Student: The target is the putative restriction endonuclease domain-containing protein from Spirochaetes bacterium GWB1_36_13.

Target sequence: MNAIKQEYLPHYTYDDYLLWEGKWELVFGVPYAMSPSPSRKHQVVSGKIYQLFSQKLILCPKCQTLFAFDWKIDEDTIVCPDNLIVCGKEIGEKFLIKTPALIFEILSPSTAFKDRNLKFELYQAAGVKYYCIVDPEKEKIEVYEWINQKYEKKLETRNGSFDFTIESCLVSFQFQAIWES

Starting binder: SRAALAETLKRVSEDLKEEVKEYIEERKAEGPEGEESREEHEQILRELFEFVEFLERLIIRLEQELAAQ

Backbone model:
Amino acid sequence: MNAIKQEYLPHYTYDDYLLWEGKWELVFGVPYAMSPSPSRKHQVVSGKIYQLFSQKLILCPKCQTLFAFDWKIDEDTIVCPDNLIVCGKEIGEKFLIKTPALIFEILSPSTAFKDRNLKFELYQAAGVKYYCIVDPEKEKIEVYEWINQKYEKKLETRNGSFDFTIESCLVSFQFQAIWES
Amino acid sequence: SRAALAETLKRVSEDLKEEVKEYIEERKAEGPEGEESREEHEQILRELFEFVEFLERLIIRLEQELAAQ
Repeated sequence: MNAIKQEYLPHYTYDDYLLWEGKWELVFGVPYAMSPSPSRKHQVVSGKIYQLFSQKLILCPKCQTLFAFDWKIDEDTIVCPDNLIVCGKEIGEKFLIKTPALIFEILSPSTAFKDRNLKFELYQAAGVKYYCIVDPEKEKIEVYEWINQKYEKKLETRNGSFDFTIESCLVSFQFQAIWES
Repeated sequence: SRAALAETLKRVSEDLKEEVKEYIEERKAEGPEGEESREEHEQILRELFEFVEFLERLIIRLEQELAAQ
């Protein structure tokens, strides 16, 4: 791999991001090109998360679930979580303008380090109350909860359940339902 | 903190480079494979290399910001 010259490292913003073709993320002004399309297994897991959470949120009308929606954390930091839950009014139309309450990131071979390290730190700093790392190959979920400004791992399971407290809503989620097996 | 993130990313980058090397060696040791399987592995490697380059740029950015404080 070629060394990068420090004096020529441009600092991109959301205004630049809007002009790009393809799927991108931007972190502290540094662009990252995302894969064009997730695998079939990744899509199935994401779809089941969306479907099941949408059903649970019928009783929590202040909150909604989205997938593959951009979140502008700052003018130079834009991420695109696989799945998210956000609550309240005026969340934005072209990108999310407020902190989601819950994020799921679904691992692929090329993204596991990003999701476990960079995204973990970004979401912790932003105060995302719950962060779930989903491994579709091992059928494993890790649930992290934001407590005293740090993530604590609350659950690591294949088929367990977890009670998410999102705003004033309690959502009991059964993880066995997101797998094909 | 951003200083803690930079240190974490440096460690992750070095670990990832080693895992990529091991992945390549294991693939060579498995012997001949079909063209479709070869293309899948080449795509995974390309994405991993792109992520390593991204990490190196991000580490530079974070260190520049810390030095400006």

Tutor: Every structure and outcome here is computed, and none has been confirmed by experiment.

Student: What does F51->L do in the binder's second helix?

Tutor: It is disfavored by the calculation. F51 lies against the target's Y32, F113 and K114, and with leucine the binder cannot be placed reliably. A broad ring probably fills the space among those side chains better than a smaller, branched group. The starting design remains the incumbent.

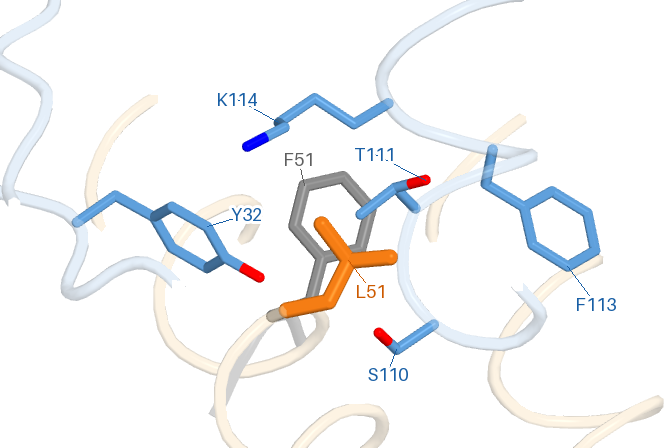
F51->L overlaid on the earlier pose near target Y32, F113 and K114, with the old side chain gray, the new one orange and target residues blue. Here and below, any dashes link polar atoms that lie close in one sampled model; a bond that most other predictions lack is treated as absent in the text.

Student: And R61->Q, further along that helix?

Tutor: Predicted affinity is lower. R61 hydrogen-bonds to the backbone of the target's L9, P10 and F28 and to H11, while resting against L9, H11 and V30. The variant has no dependable pose. Glutamine can donate hydrogen bonds too, but likely lacks the reach to span this network.

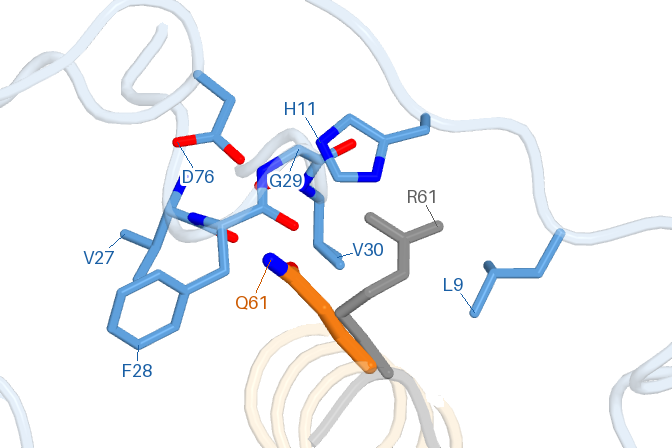
R61->Q overlaid on the earlier pose, with target L9, H11, F28 and V30.

Student: What about R2->K, at the start of the first helix?

Tutor: The calculation is essentially indifferent. R2 leans on the target's F28, which lysine only grazes, while the binder's L5 picks up target L118. Another long, positive side chain seems acceptable here, but the incumbent keeps its arginine.

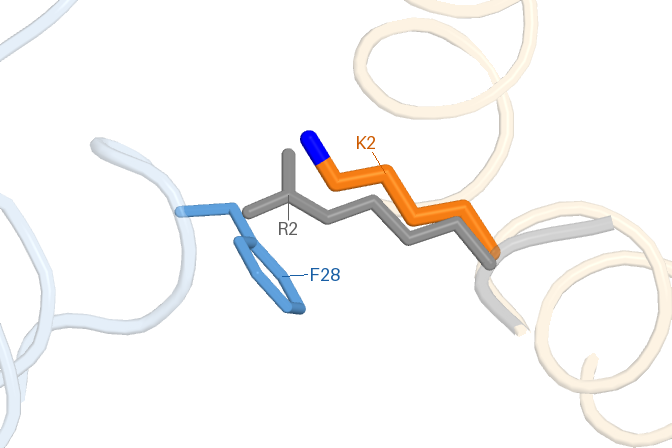
R2->K beside target F28.

Student: How does E65->N fare, near the end of the second helix?

Tutor: The modelled interface deteriorates, and the binder's placement becomes uncertain. E65 sits near the target's D76, so removing its negative charge might be expected to help. The contacts don't explain the loss, though asparagine is generally poorer at sustaining a helix.

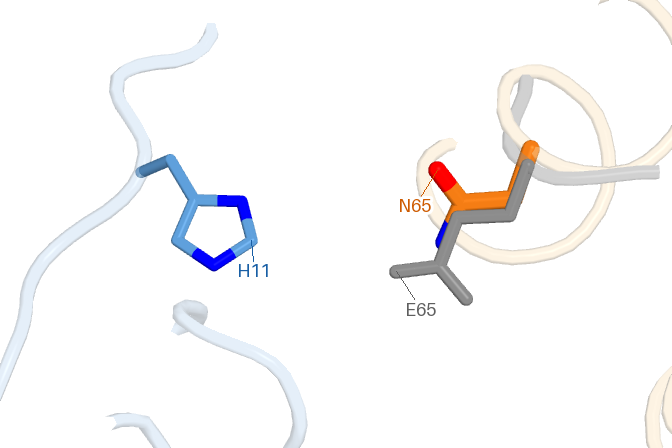
E65->N overlaid on the earlier pose, near target H11.

Student: What happens with R57->W?

Tutor: That change is predicted to destabilize the complex. The binder's R57 lies along L9 in a target loop, and with tryptophan no trustworthy pose emerges. A flexible arginine can drape over a leucine and keep its charge in water, whereas a rigid indole may be hard to accommodate.

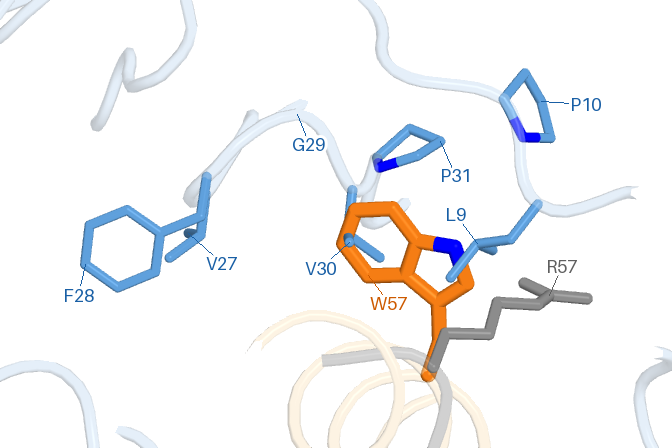
R57->W overlaid on the earlier pose, with target L9, P10, V30 and P31.

Student: And L16->F, in the first helix?

Tutor: The modelled interface improves, so this variant becomes the incumbent. Both side chains meet the target's F113, and an aromatic partner may cover that ring better in this setting. Elsewhere, the binder's Q64 gains contact with target Q6 and its E19 leaves F113, so the benefit need not be purely local.

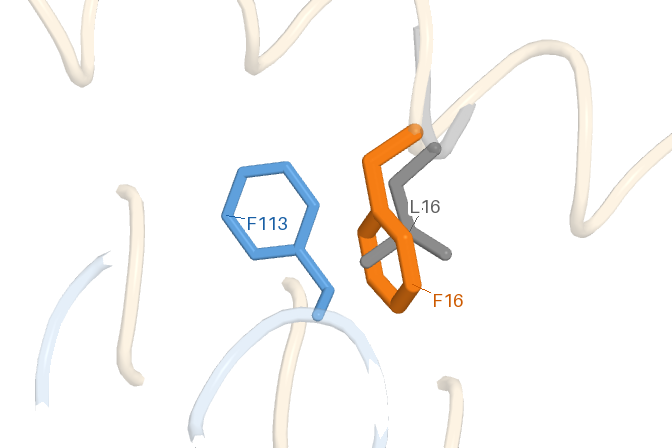
L16->F beside target F113.

Student: With F16 in place, what does R61->Y do?

Tutor: It is computed to be unfavorable, and the pose is unreliable. Arginine is still hydrogen-bonded to the target's H11 and the backbone of L9, P10 and F28. Tyrosine is long, but has only a hydroxyl to offer. Together with the glutamine result, this suggests the site depends on arginine's combination of reach and multiple donors.

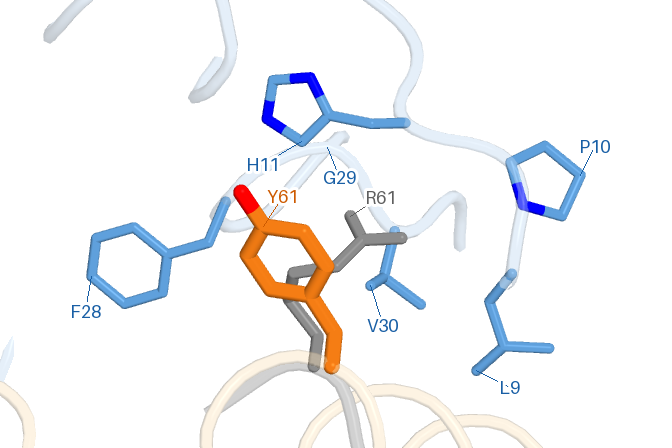
R61->Y among target L9, P10, H11, F28 and V30.

Student: How does E65->N behave on this incumbent?

Tutor: It is strongly disfavored by the calculation. E65 is still close to the like-charged target D76, yet asparagine again leaves the binder without a settled position. Whatever repulsion it relieves, this short amide appears to cost more.

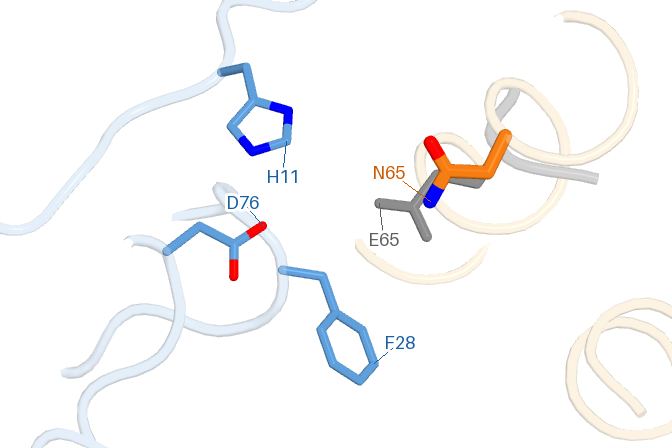
E65->N overlaid on the earlier pose, with target H11, F28 and D76.

Student: What about L55->T, in the middle of the second helix?

Tutor: Predicted affinity is much lower. In the incumbent, L55 touches the target's F113, and the variant yields no credible arrangement. Threonine is smaller, more polar and less suited to a helix, so it could weaken both that contact and the binder's own fold.

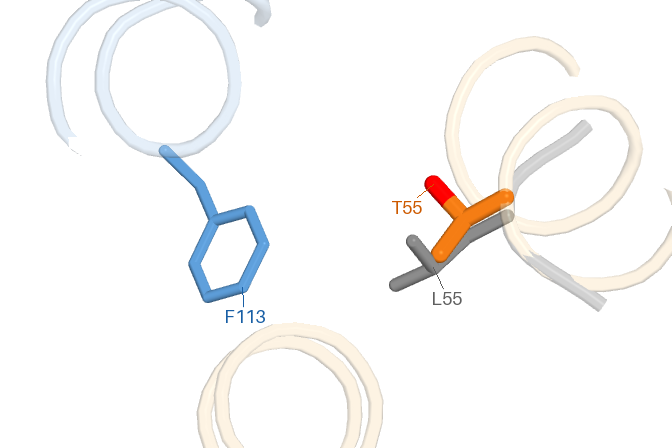
L55->T overlaid on the earlier pose, near target F113.

Student: And E50->R?

Tutor: The modelled interface deteriorates sharply, with no reliable pose. The binder's E50 only brushes the target's Y32 and A33, too little to explain so large an effect. Reversing the charge or adding bulk at this edge may be responsible.

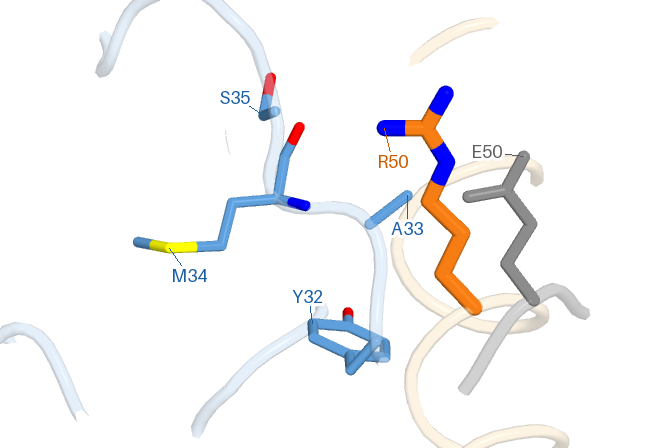
E50->R overlaid on the earlier pose, with target Y32, A33, M34 and S35.

Student: What does E65->I give?

Tutor: It is computed to be highly unfavorable, and the binder's position is again in doubt. Like asparagine, isoleucine removes the charge near target D76 to no benefit. Both branch closer to the backbone than glutamate does, which may suit this spot poorly.

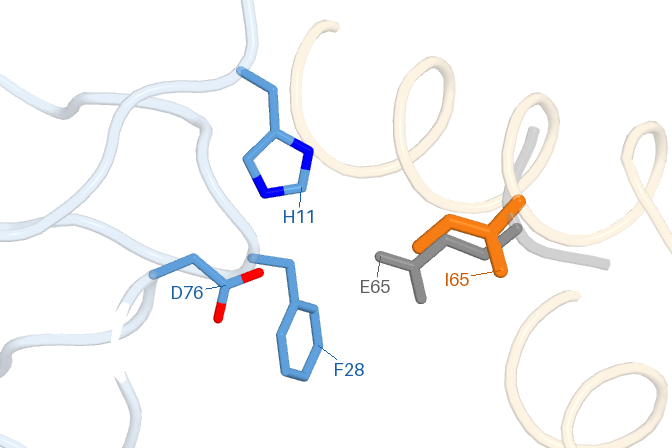
E65->I overlaid on the earlier pose, with target H11, F28 and D76.

Student: How about L9->A, at the binder's own position 9?

Tutor: This is predicted to destabilize the complex severely, leaving no convincing pose. That leucine makes only glancing contact with the target's F113, so the loss is hard to attribute to the interface alone. It may help hold the binder's helices together, which a methyl group would do less well.

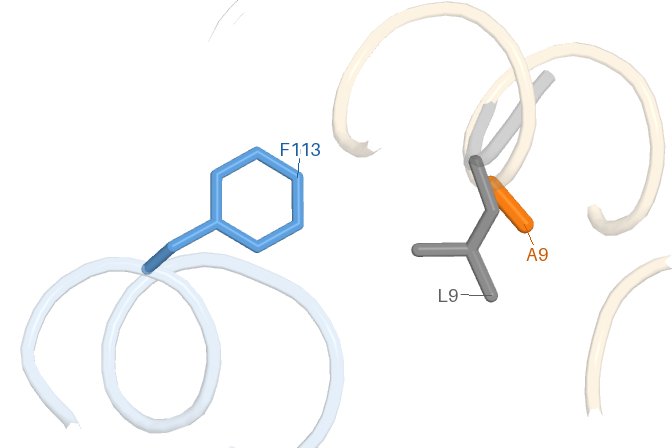
Binder L9->A overlaid on the earlier pose, near target F113.

Student: What comes of F49->Q, in the second helix?

Tutor: It is strongly favored by the calculation and becomes the incumbent. Neither side chain makes persistent contact with the target, but contacts shift elsewhere. The binder's A6 gains target F28, V12 gains E121 and F16 gains N117, while L5 loses E121, and V12 and F51 lose F113. The effect looks indirect: a polar residue here may let the helices settle differently against the target.

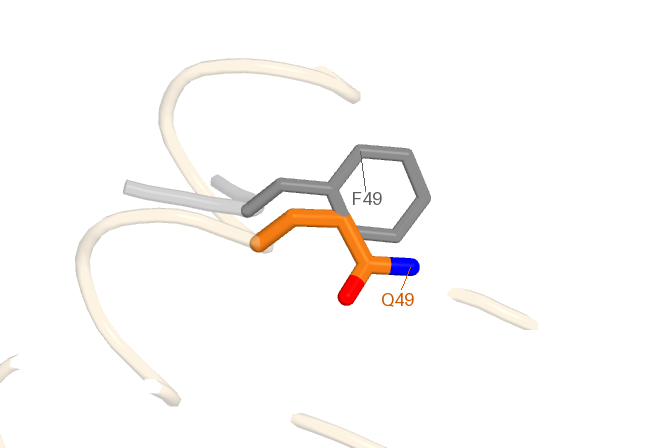
F49->Q, with no target residue close enough to be drawn.

Student: With Q49 carried forward, what does E50->Q do?

Tutor: Predicted affinity is about the same, so E50 stays. Its faint contact with target Y32 disappears at no evident cost. The negative charge seems dispensable here, which suggests arginine's trouble was positive charge or size, although that change was made on an earlier incumbent.

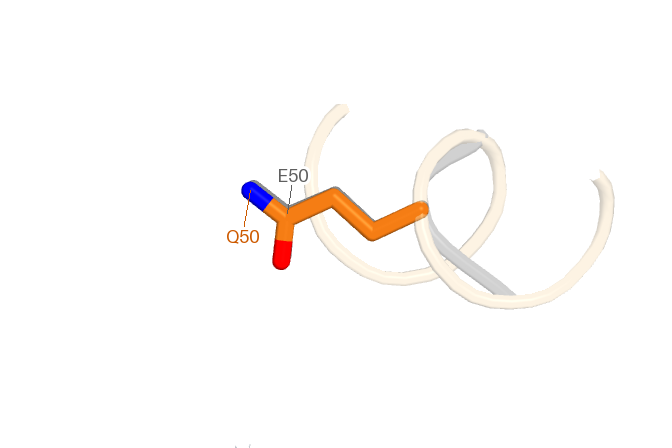
E50->Q, with no target residue near enough to show.

Student: And E65->Q?

Tutor: The modelled interface is essentially unchanged, and E65 is retained. In this incumbent glutamate rests against the target's F28, and glutamine does likewise. They share a length and shape that asparagine and isoleucine lack, so geometry may matter more than charge, though the different backgrounds limit the comparison.

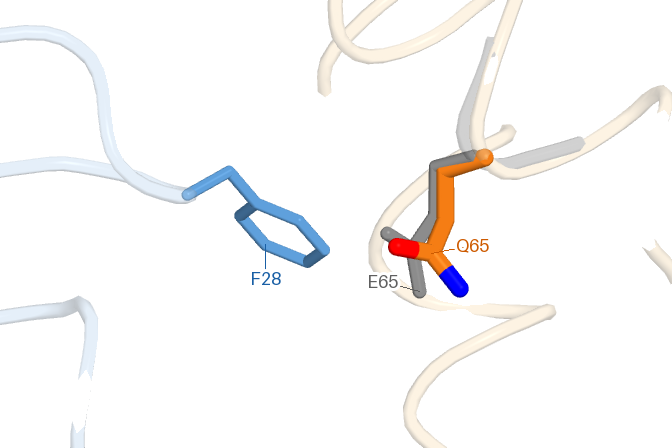
E65->Q beside target F28.

Student: What is the outcome of R2->I?

Tutor: It is disfavored by the calculation. By now R2 forms salt bridges with the target's D74 and D76 as well as lying on F28. Isoleucine cannot pair with the acids and hardly reaches the ring. The binder's E19 also loses target F113, and R61 no longer rests against target L9. Since lysine was tolerated earlier, length and positive charge probably both help.

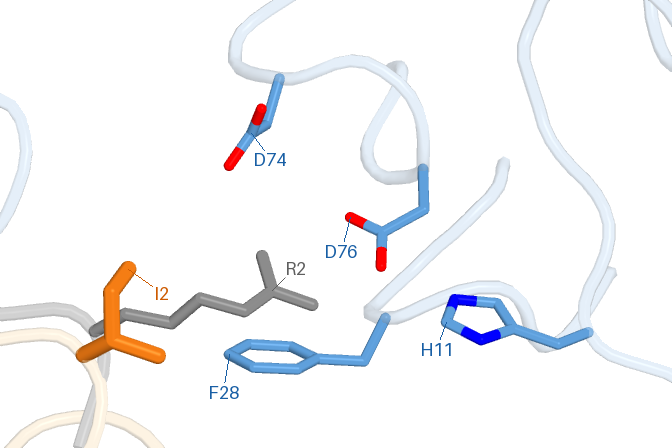
R2->I with target H11, F28, D74 and D76.

Student: What about F16->L?

Tutor: Predicted affinity is higher, making this the incumbent. Leucine keeps the contacts with the target's F113 and N117, while the binder's F51 gains target L118 and V12 loses E121. This reverses a change that was favored earlier. Phenylalanine is preferred alongside F49 and leucine alongside Q49, so the best size here appears to depend on how the rest of the binder sits.

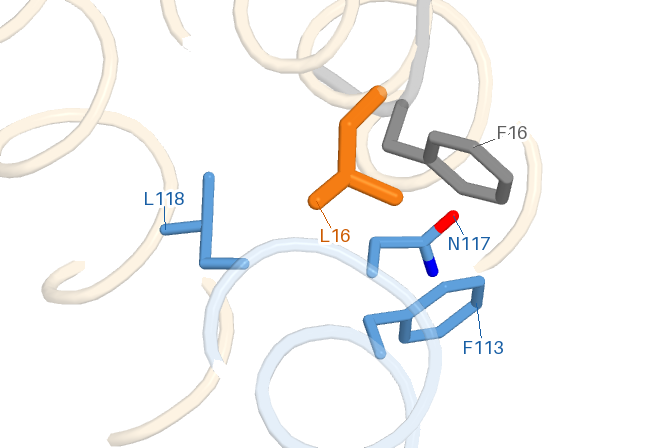
F16->L with target F113, N117 and L118.

Student: Which design comes out best overall?

Tutor: This latest one. It differs from the start only by F49->Q, yet its predicted affinity is much higher, and its interface is modelled with confidence.

Final binder: SRAALAETLKRVSEDLKEEVKEYIEERKAEGPEGEESREEHEQILRELQEFVEFLERLIIRLEQELAAQ

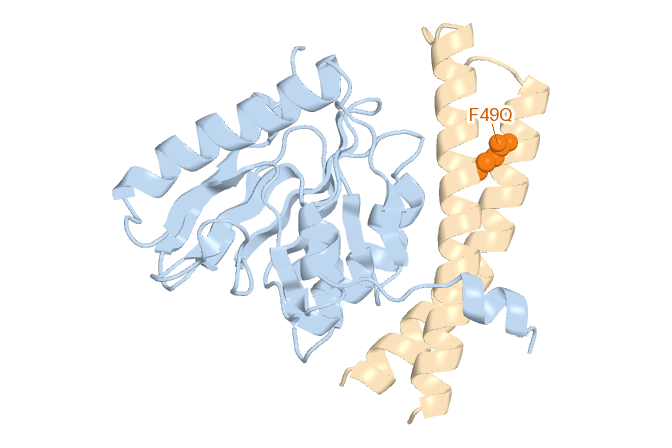
The final complex, with the target pale blue, the binder pale orange and the side chain that differs from the start as orange spheres.

Student: So what does this target want from a binder?

Tutor: The predictions favor a largely nonpolar face held by polar anchors. On the binder's second helix, aromatic F51 meets the target's Y32, K114 and L118. Next to it, F54 and L58 cover target V27 and L118, and E47 hydrogen-bonds to S35 and S110, though those positions are not varied. On the first helix, position 16 suits a hydrophobic residue against target F113, preferably leucine once Q49 is present. The binder's L9, which ends up against target F28, L118 and E121, is best kept, as is L55.

The polar anchors are arginine at 61, for the backbone of the target's loops and H11, and a long, positive residue at 2, near F28, D74 and D76. Glutamate or glutamine serves at 50 and 65, and glutamine is favored over phenylalanine at 49, away from the target.

The calculation argues against shrinking the binder's L9, F51 or L55, replacing R61, or placing isoleucine at 2, arginine at 50, tryptophan at 57, or asparagine or isoleucine at 65.